Student: Which surface of the target does this nanobody cover?

Tutor: A helical face with both polar and hydrophobic patches, on a signal recognition particle protein from Hyphomicrobiales, or possibly one domain of it. All structures and binding outcomes here are predicted, and none is measured.

Student: The target sequence is: MKGILTAIAVFGFCTAAQASDVKSSQLANRLGSVLASEEACGLTYDQGAIEKFISANVAADDMSFPSMLDVMTNGNRVSLERMSPSQKTAHCTQVRRVAKSYKFVN
The starting binder is: EVQLVESGGGVVQPGGSLRLSCAASGFTFSSSNTYWYRQAAGIERELIATITSVGKTYYVDSVKGRFTISRDNSENTMYLQMNSLRAEDTGLYYCARMEKLLSGIAYWGQGTLVTVSS

Structure prediction before any mutation:
């Protein structure tokens, strides 16, 4: 578990470097796509389910994940605006499957 | 088939610069999010930077201000400009593309080695 570099962690706050690992960035990539797609795909996500998902899958001390997620969500939102209707239909079909798997929708 | 080929690595002194390239083929580069990772001996690959298909960027704190990620969609190529290199930047640098909605599938290049030593 590496979110915090040193036991000294007293405070002072360092902008201690955080290494993001492959798992954390893969999650931010996939979750960002799913979150960006809520409105575009006509979905309404359970906010408590999103909170539970993040709590279960992201370490509380992972300081880099929120910023990565924001970048991925915003980038995917812009990409969705550029999709053709058929591309959007195919994308949203997959988003519904992933959102259901995450329990964001029934 | 998806291919990612990194180049531009080499040996450089501390404080030096290198520019890495990632040539991509076999997928629609202009609509993909792409990533630079590095791996030092004995540790897992760590994310360095990402650039979305629309040019939004993220950098980990350890490289922010020193590294710049960019992309050229007409050349199907992503770049990493690395300035003010330090010994701890030594490692094998990979570019990657990840499936947006499929769990765990990442496409990786072979890597290009960067060695920062006097």
């Amino acid at each position: 578990m590496k979110g915090i570099l040193t036991a000294i962690a007293v405070f002072g706050f360092c902008t201690a470097a955080q290494a993001s690992d492959v798992k954390s960035s893969q999650l931010a990539n996939r979750l960002g796509s799913v979150l960006a797609s809520e409105e575009a795909c006509g979905l309404t996500y359970d906010q408590g389910a999103i909170e539970k998902f993040i709590s279960a899958n992201v370490a509380a001390d992972d300081m880099s994940f929120p910023s990565m997620l924001d970048v991925m969500t915003n980038g995917n939102r812009v990409s969705l605006e550029r999709m053709s209707p058929s591309q959007k239909t195919a994308h949203c079909t997959q988003v519904r499957r992933v959102a259901k798997s995450y329990k964001f929708v029934n | 088939e998806v291919q990612l080929v990194e180049s531009g690595g080499g040996v450089v002194q501390p404080g030096g610069s290198l520019r890495l390239s990632c040539a991509a083929s076999g997928f629609t580069f202009s609509s993909s999010n792409t990533y630079w990772y590095r791996q030092a001996a004995g540790i897992e690959r760590e994310l360095i930077a990402t650039i979305t298909s629309v040019g939004k960027t993220y950098y980990v704190d350890s490289v922010k201000g020193r590294f710049t990620i960019s992309r050229d969609n007409s050349e199907n190529t992503m770049y990493l400009q690395m300035n003010s290199l330090r010994a701890e930047d030594t490692g094998l640098y990979y570019c990657a593309r990840m499936e947006k909605l499929l769990s765990g599938i990442a496409y990786w290049g072979q890597g290009t080695l960067v060695t920062v030593s006097s």

Numbering is sequential along each chain, with no antibody scheme. Each variant is built on the baseline, the best design so far.

Take V54T+L101F. In CDR2, V54 rests against target G75, V78 and R82. In CDR3, L101 contacts target Q94 and V95, with a backbone hydrogen bond to R30. Is the prediction gain, loss or neutral?

Tutor: A large loss. No reliable binding arrangement emerges, so contacts cannot show which change is responsible.

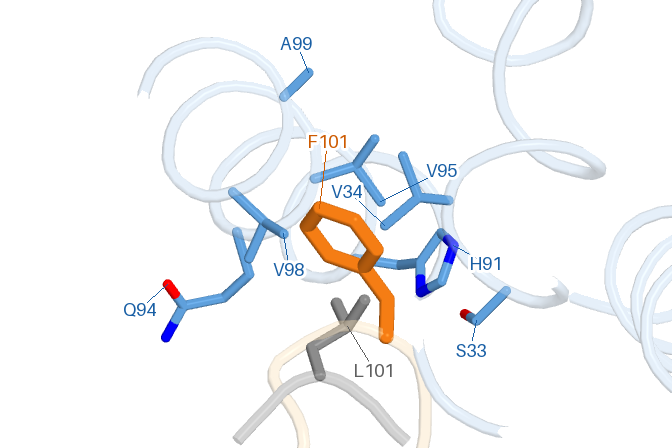
L101F laid onto the baseline pose, with the old side chain gray, the new one orange and target residues including Q94 and V95 blue. These views use one predicted model apiece and draw its polar contacts as dashes; the description keeps to bonds found in a majority of the models.

Student: Evaluate V54P+L102V, where L102 only grazes target R30: better binder, worse or equivalent?

Tutor: Worse, as modelled, with an uncertain placement. Proline may restrict the CDR2 backbone, but its effect is not isolated.

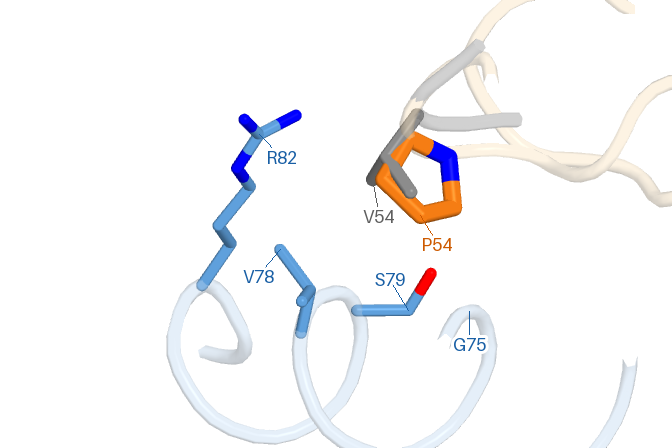
V54P laid onto the baseline pose, beside target G75, V78 and R82.

Student: True or false: V54H+L102Y, at those same positions, weakens predicted binding.

Tutor: True, greatly. The complex is uncertain, so crowding by the larger rings is only a guess.

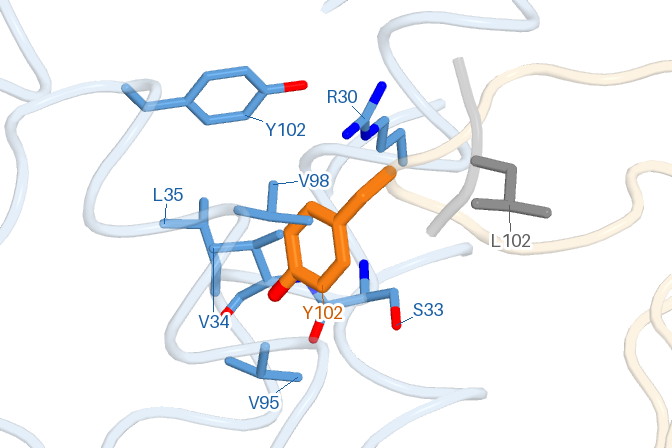
L102Y laid onto the baseline pose, near target R30, V34 and V98.

Student: How would you label K100H+L101Y+G104Y? Besides L101's contacts, K100 hydrogen-bonds to target N76 and G104 brushes target Q26.

Tutor: Roughly neutral in the prediction, so the baseline stays. The binder shifts: Y101 meets target M83, Y104 meets target R30, and binder N33 bonds to target G75 and S79. H100 has no stable partner, and binder Y35 and Y37 lose hydrogen bonds. The trades may cancel.

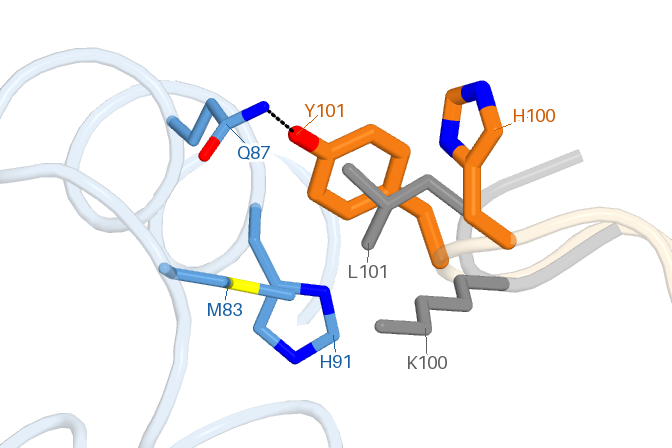
L101Y and K100H near target M83, Q87 and H91, with the old binder laid onto the new pose.

Student: Evaluate Y35I+A106W. In CDR1, Y35 hydrogen-bonds to target N29 and lies against M72; in CDR3, A106 skims target Q26.

Tutor: A far worse binder by prediction, with no dependable placement. Isoleucine lacks tyrosine's ring and hydroxyl, though the bulky tryptophan could also be responsible.

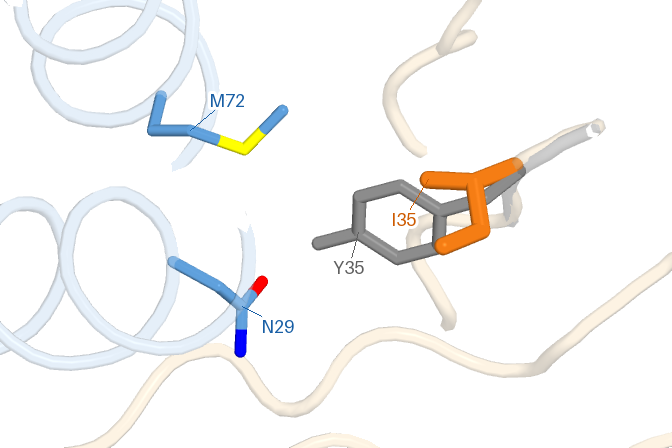
Y35I laid onto the baseline pose, beside target N29 and M72.

Student: True or false: K100R+L101Q, replacing the partners of target N76, Q94 and V95, weakens predicted binding.

Tutor: True, by a wide margin. The binder has no clear placement, leaving the cause unexplained.

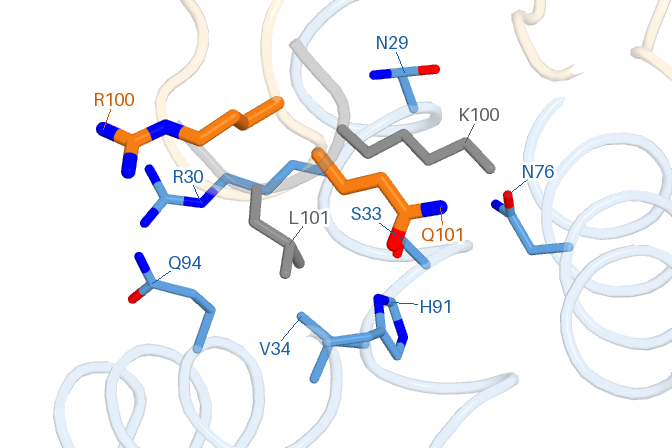
L101Q and K100R laid onto the baseline pose, near target R30, N76 and Q94.

Student: Gain, loss or neutral for L101D+G104E+I105K? Unlike L101 and G104, I105 has no regular contact.

Tutor: A predicted gain, and all three carry forward. D101 loses leucine's contacts, but E104 lies against target R30 and makes a backbone hydrogen bond with Q26, which binder K105 grazes. An acid beside arginine plausibly helps, though no change is tested alone.

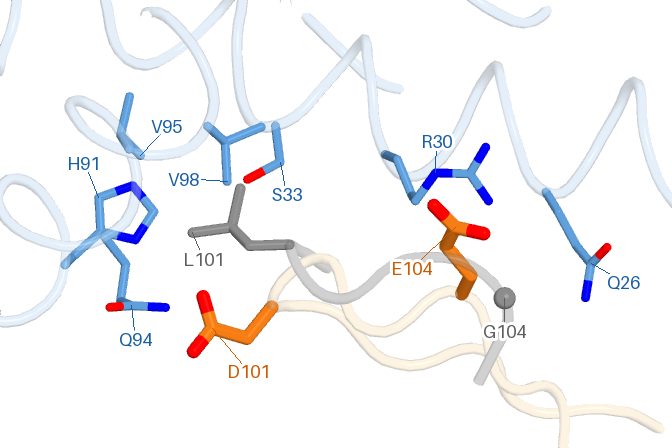
L101D and G104E with target Q26, R30 and Q94.

Student: Evaluate S31T+D101L. Neither old residue holds a steady contact.

Tutor: A better binder, as computed, and the new baseline. T31, in CDR1, stays unengaged, while L101 recovers target R30, Q94 and V95. Restored packing probably helps, suggesting that the previous gain comes despite the aspartate.

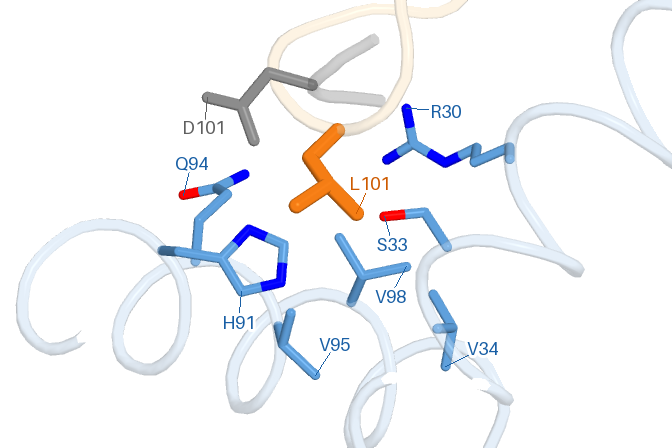
D101L with target R30, Q94 and V95.

Student: True or false: T57I+L101T weakens predicted binding. It replaces that leucine and CDR2's T57, which brushes target V71.

Tutor: True. I57 remains peripheral, and T101 keeps the backbone bond but loses target Q94 and V95, perhaps being too short. Binder K56 also slips off target N74 and G75.

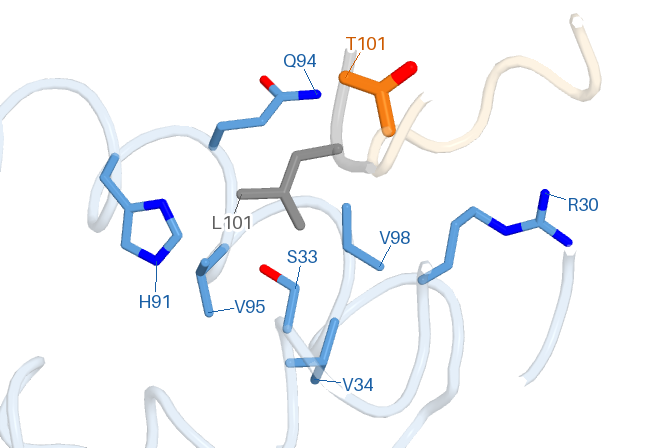
L101T with target R30, Q94 and V95.

Student: Label E99Y+A106L. E99 has a backbone hydrogen bond with target N29, and A106 skims target Q26.

Tutor: A large predicted loss. L106 settles against target Q26, but Y99 disengages and binder K100 loses target N76. A side-chain swap may disturb a backbone bond by reshaping the loop.

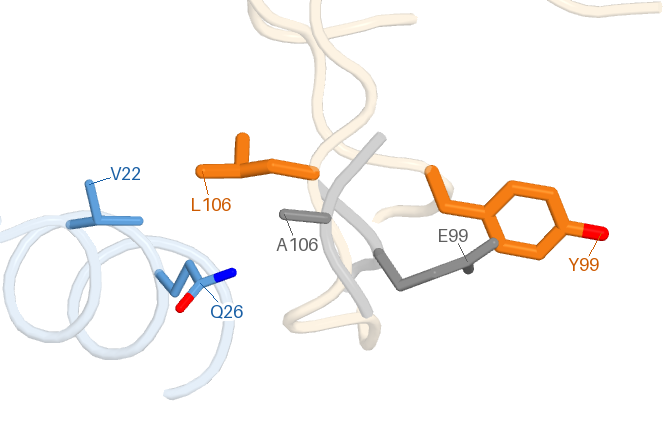
A106L and E99Y with target V22 and Q26.

Student: Is F29I+L101F better, worse or equivalent? F29, in CDR1, has no lasting contact; L101 sits against target Q94 and V95.

Tutor: Far worse in the prediction. F101 moves to target N76, S79, M83 and H91, and binder K100 loses its hydrogen bond. I29 remains outside the interface. Either a rearranged CDR3 or disturbed packing within the nanobody could be the cost.

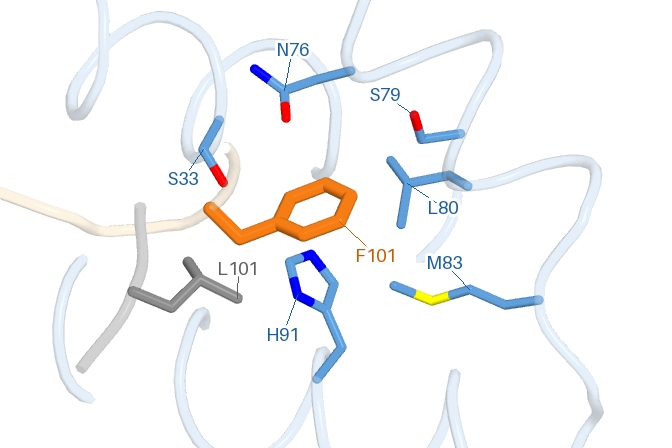
L101F near target N76, M83 and H91, with the old binder laid onto the new pose.

Student: True or false: V54I+E104Q weakens predicted binding. V54 covers target G75, V78 and R82, while E104 engages target Q26 and R30.

Tutor: True, severely, and no trustworthy complex emerges. Removing the negative charge beside target R30 is a plausible cause.

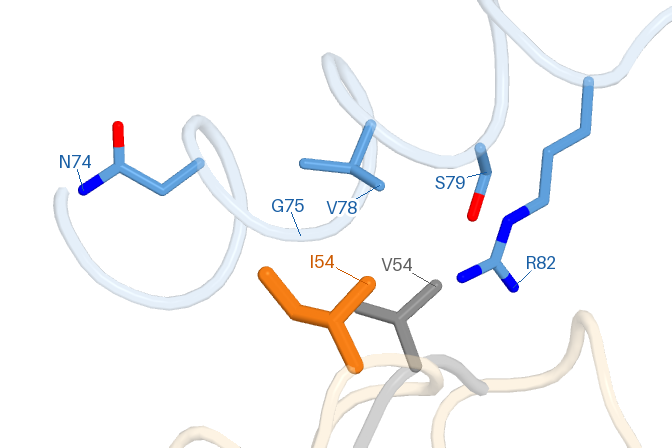
V54I with target G75, V78 and R82.

Student: Label V54I+L102I, changing that valine and the leucine now lying against target Q94.

Tutor: A predicted loss. I54 keeps target G75 and V78 but loses R82, and I102 hardly reaches target Q94. Shape seems to matter even among similar hydrophobic residues. This milder loss also hints that E104Q is costly in the previous variant.

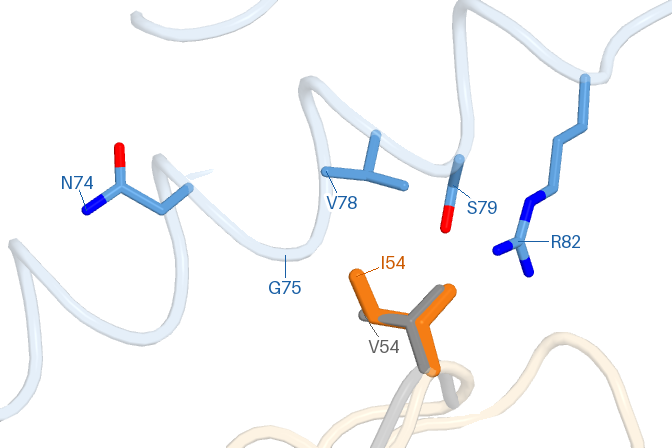
V54I with target G75, V78, S79 and R82.

Student: Evaluate Y58R+E99D+E104R. In CDR2, Y58 spans target S67, M68 and V71; the glutamates engage target N29, Q26 and R30.

Tutor: A much worse binder is expected, with no settled placement. R58 may suit that largely hydrophobic patch poorly, and R104 could repel target R30.

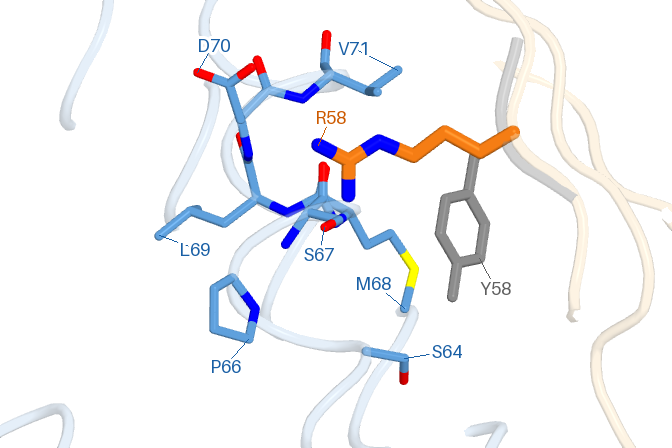
Y58R laid onto the baseline pose, beside target S67, M68 and V71.

Student: True or false: N33S+K56N weakens predicted binding. N33, in CDR1, hydrogen-bonds to target N29; K56, in CDR2, lies along target N74 and G75.

Tutor: True. The hydrogen bond disappears and both replacements make only glancing contact, probably because they are shorter.

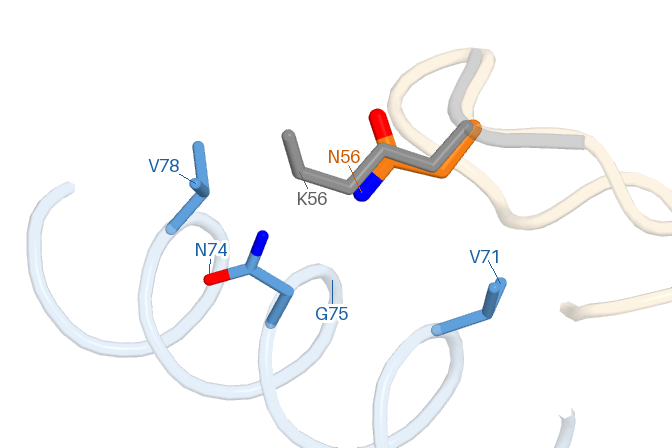
K56N with target V71, N74 and G75.

Student: Gain, loss or neutral for S53N+Y58L? S53 grazes target S79, and Y58 covers target S67, M68 and V71.

Tutor: A large computed loss, although N53 gains a hydrogen bond to target S79. L58 misses target V71, and binder V54 and K56 leave target G75. The new bond apparently cannot repay looser packing across CDR2.

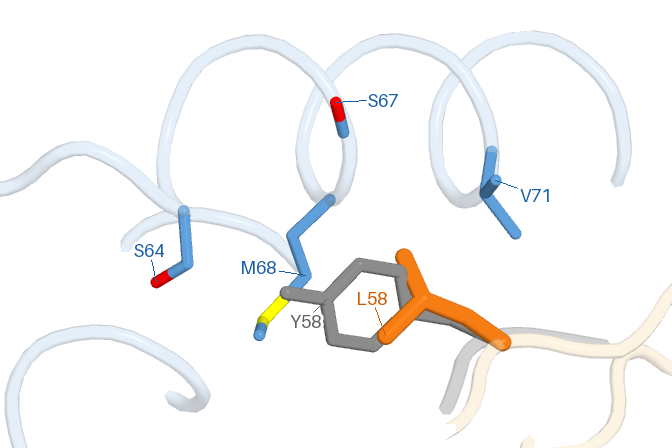
Y58L with target S67, M68 and V71.

Student: Evaluate Y58S+M98T, replacing that tyrosine and CDR3's M98, which rests on target S25 and Q26.

Tutor: Far worse, as modelled, with an unresolved placement. Both side chains shrink, so lost packing is a reasonable inference.

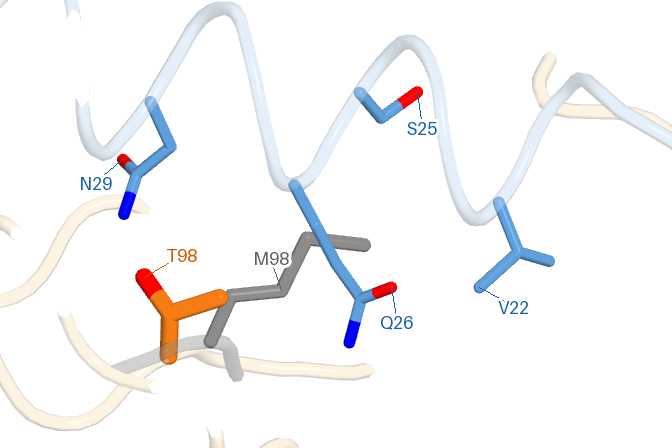
M98T laid onto the baseline pose, near target S25, Q26 and N29.

Student: True or false: K56M+L101Y weakens predicted binding. K56 contacts target N74 and G75; L101 contacts target R30, Q94 and V95.

Tutor: False, predicted binding strengthens, and both changes join the baseline. M56 keeps target N74. Y101 lies against target H91 and Q94 and hydrogen-bonds to H91, while binder L102 moves onto target R97 and V98. Tyrosine's hydroxyl may offer what phenylalanine cannot, though M56 may contribute. Binder K100 loses its bond to target N76 here too, so that bond seems dispensable.

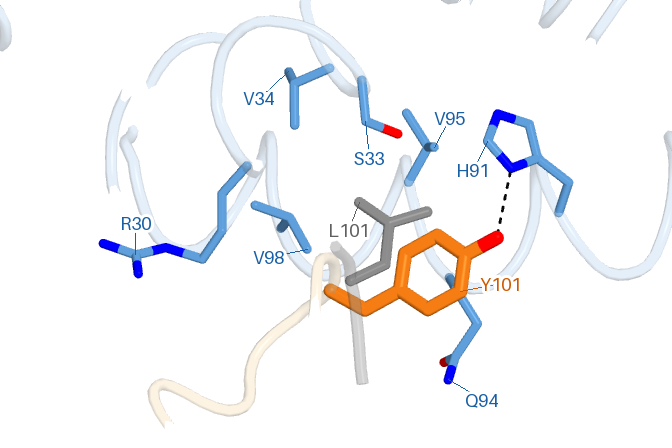
L101Y with target H91, Q94 and V95.

Student: Label M98T+L102H. M98 contacts target S25 and Q26, and L102 contacts target R97 and V98.

Tutor: A predicted loss. T98 keeps target Q26 and bonds to N29, but H102 merely brushes target R30. Binder S103 gains a hydrogen bond, while E99 and E104 lose their backbone bonds. The lost packing and loop anchoring probably outweigh the additions.

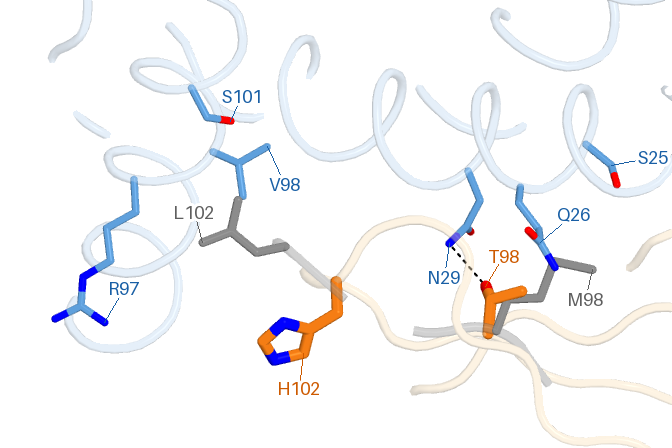
M98T and L102H with target Q26, N29, R97 and V98.

Student: Which design ranks highest overall?

Tutor: The one carrying S31T+K56M+L101Y+G104E+I105K, predicted to bind far better than the start: EVQLVESGGGVVQPGGSLRLSCAASGFTFSTSNTYWYRQAAGIERELIATITSVGMTYYVDSVKGRFTISRDNSENTMYLQMNSLRAEDTGLYYCARMEKYLSEKAYWGQGTLVTVSS

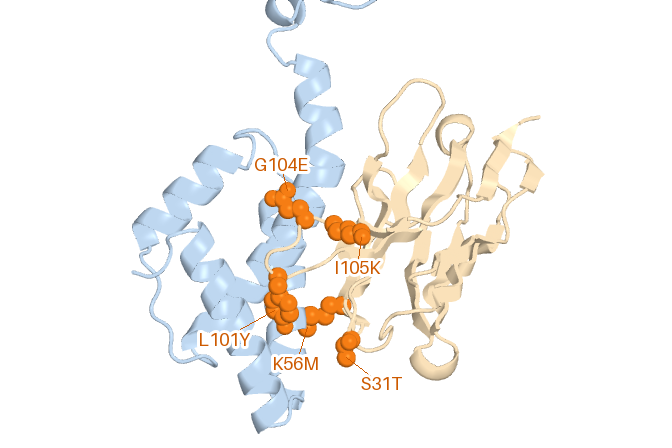
The whole final complex, with the target pale blue, the binder pale orange and side chains that differ from the start as orange spheres.

Student: What does this target want from a binder?

Tutor: The predictions favor close CDR2 packing: compact V54 against target G75, V78 and R82, aromatic Y58 across target S67, M68 and V71, and a long side chain at 56 beside target N74. They keep binder N33, Y35 and E99 hydrogen-bonded to target N29, and binder M98 against target S25 and Q26. Framework Y37 and W108 cover target V22, though no variant tests them.

In CDR3 they favor glutamate at 104, which forms a salt bridge with target R30 in the final model, leucine at 102, and either leucine at 101 or a tyrosine that reaches target H91.

They disfavor variants that replace V54 or L102, give up the rings at 35 or 58, remove the acid at 104 or put phenylalanine at 101. Since the changes come in groups, each preference is an inference, but the predictions repeatedly argue against trading established packing for a new hydrogen bond.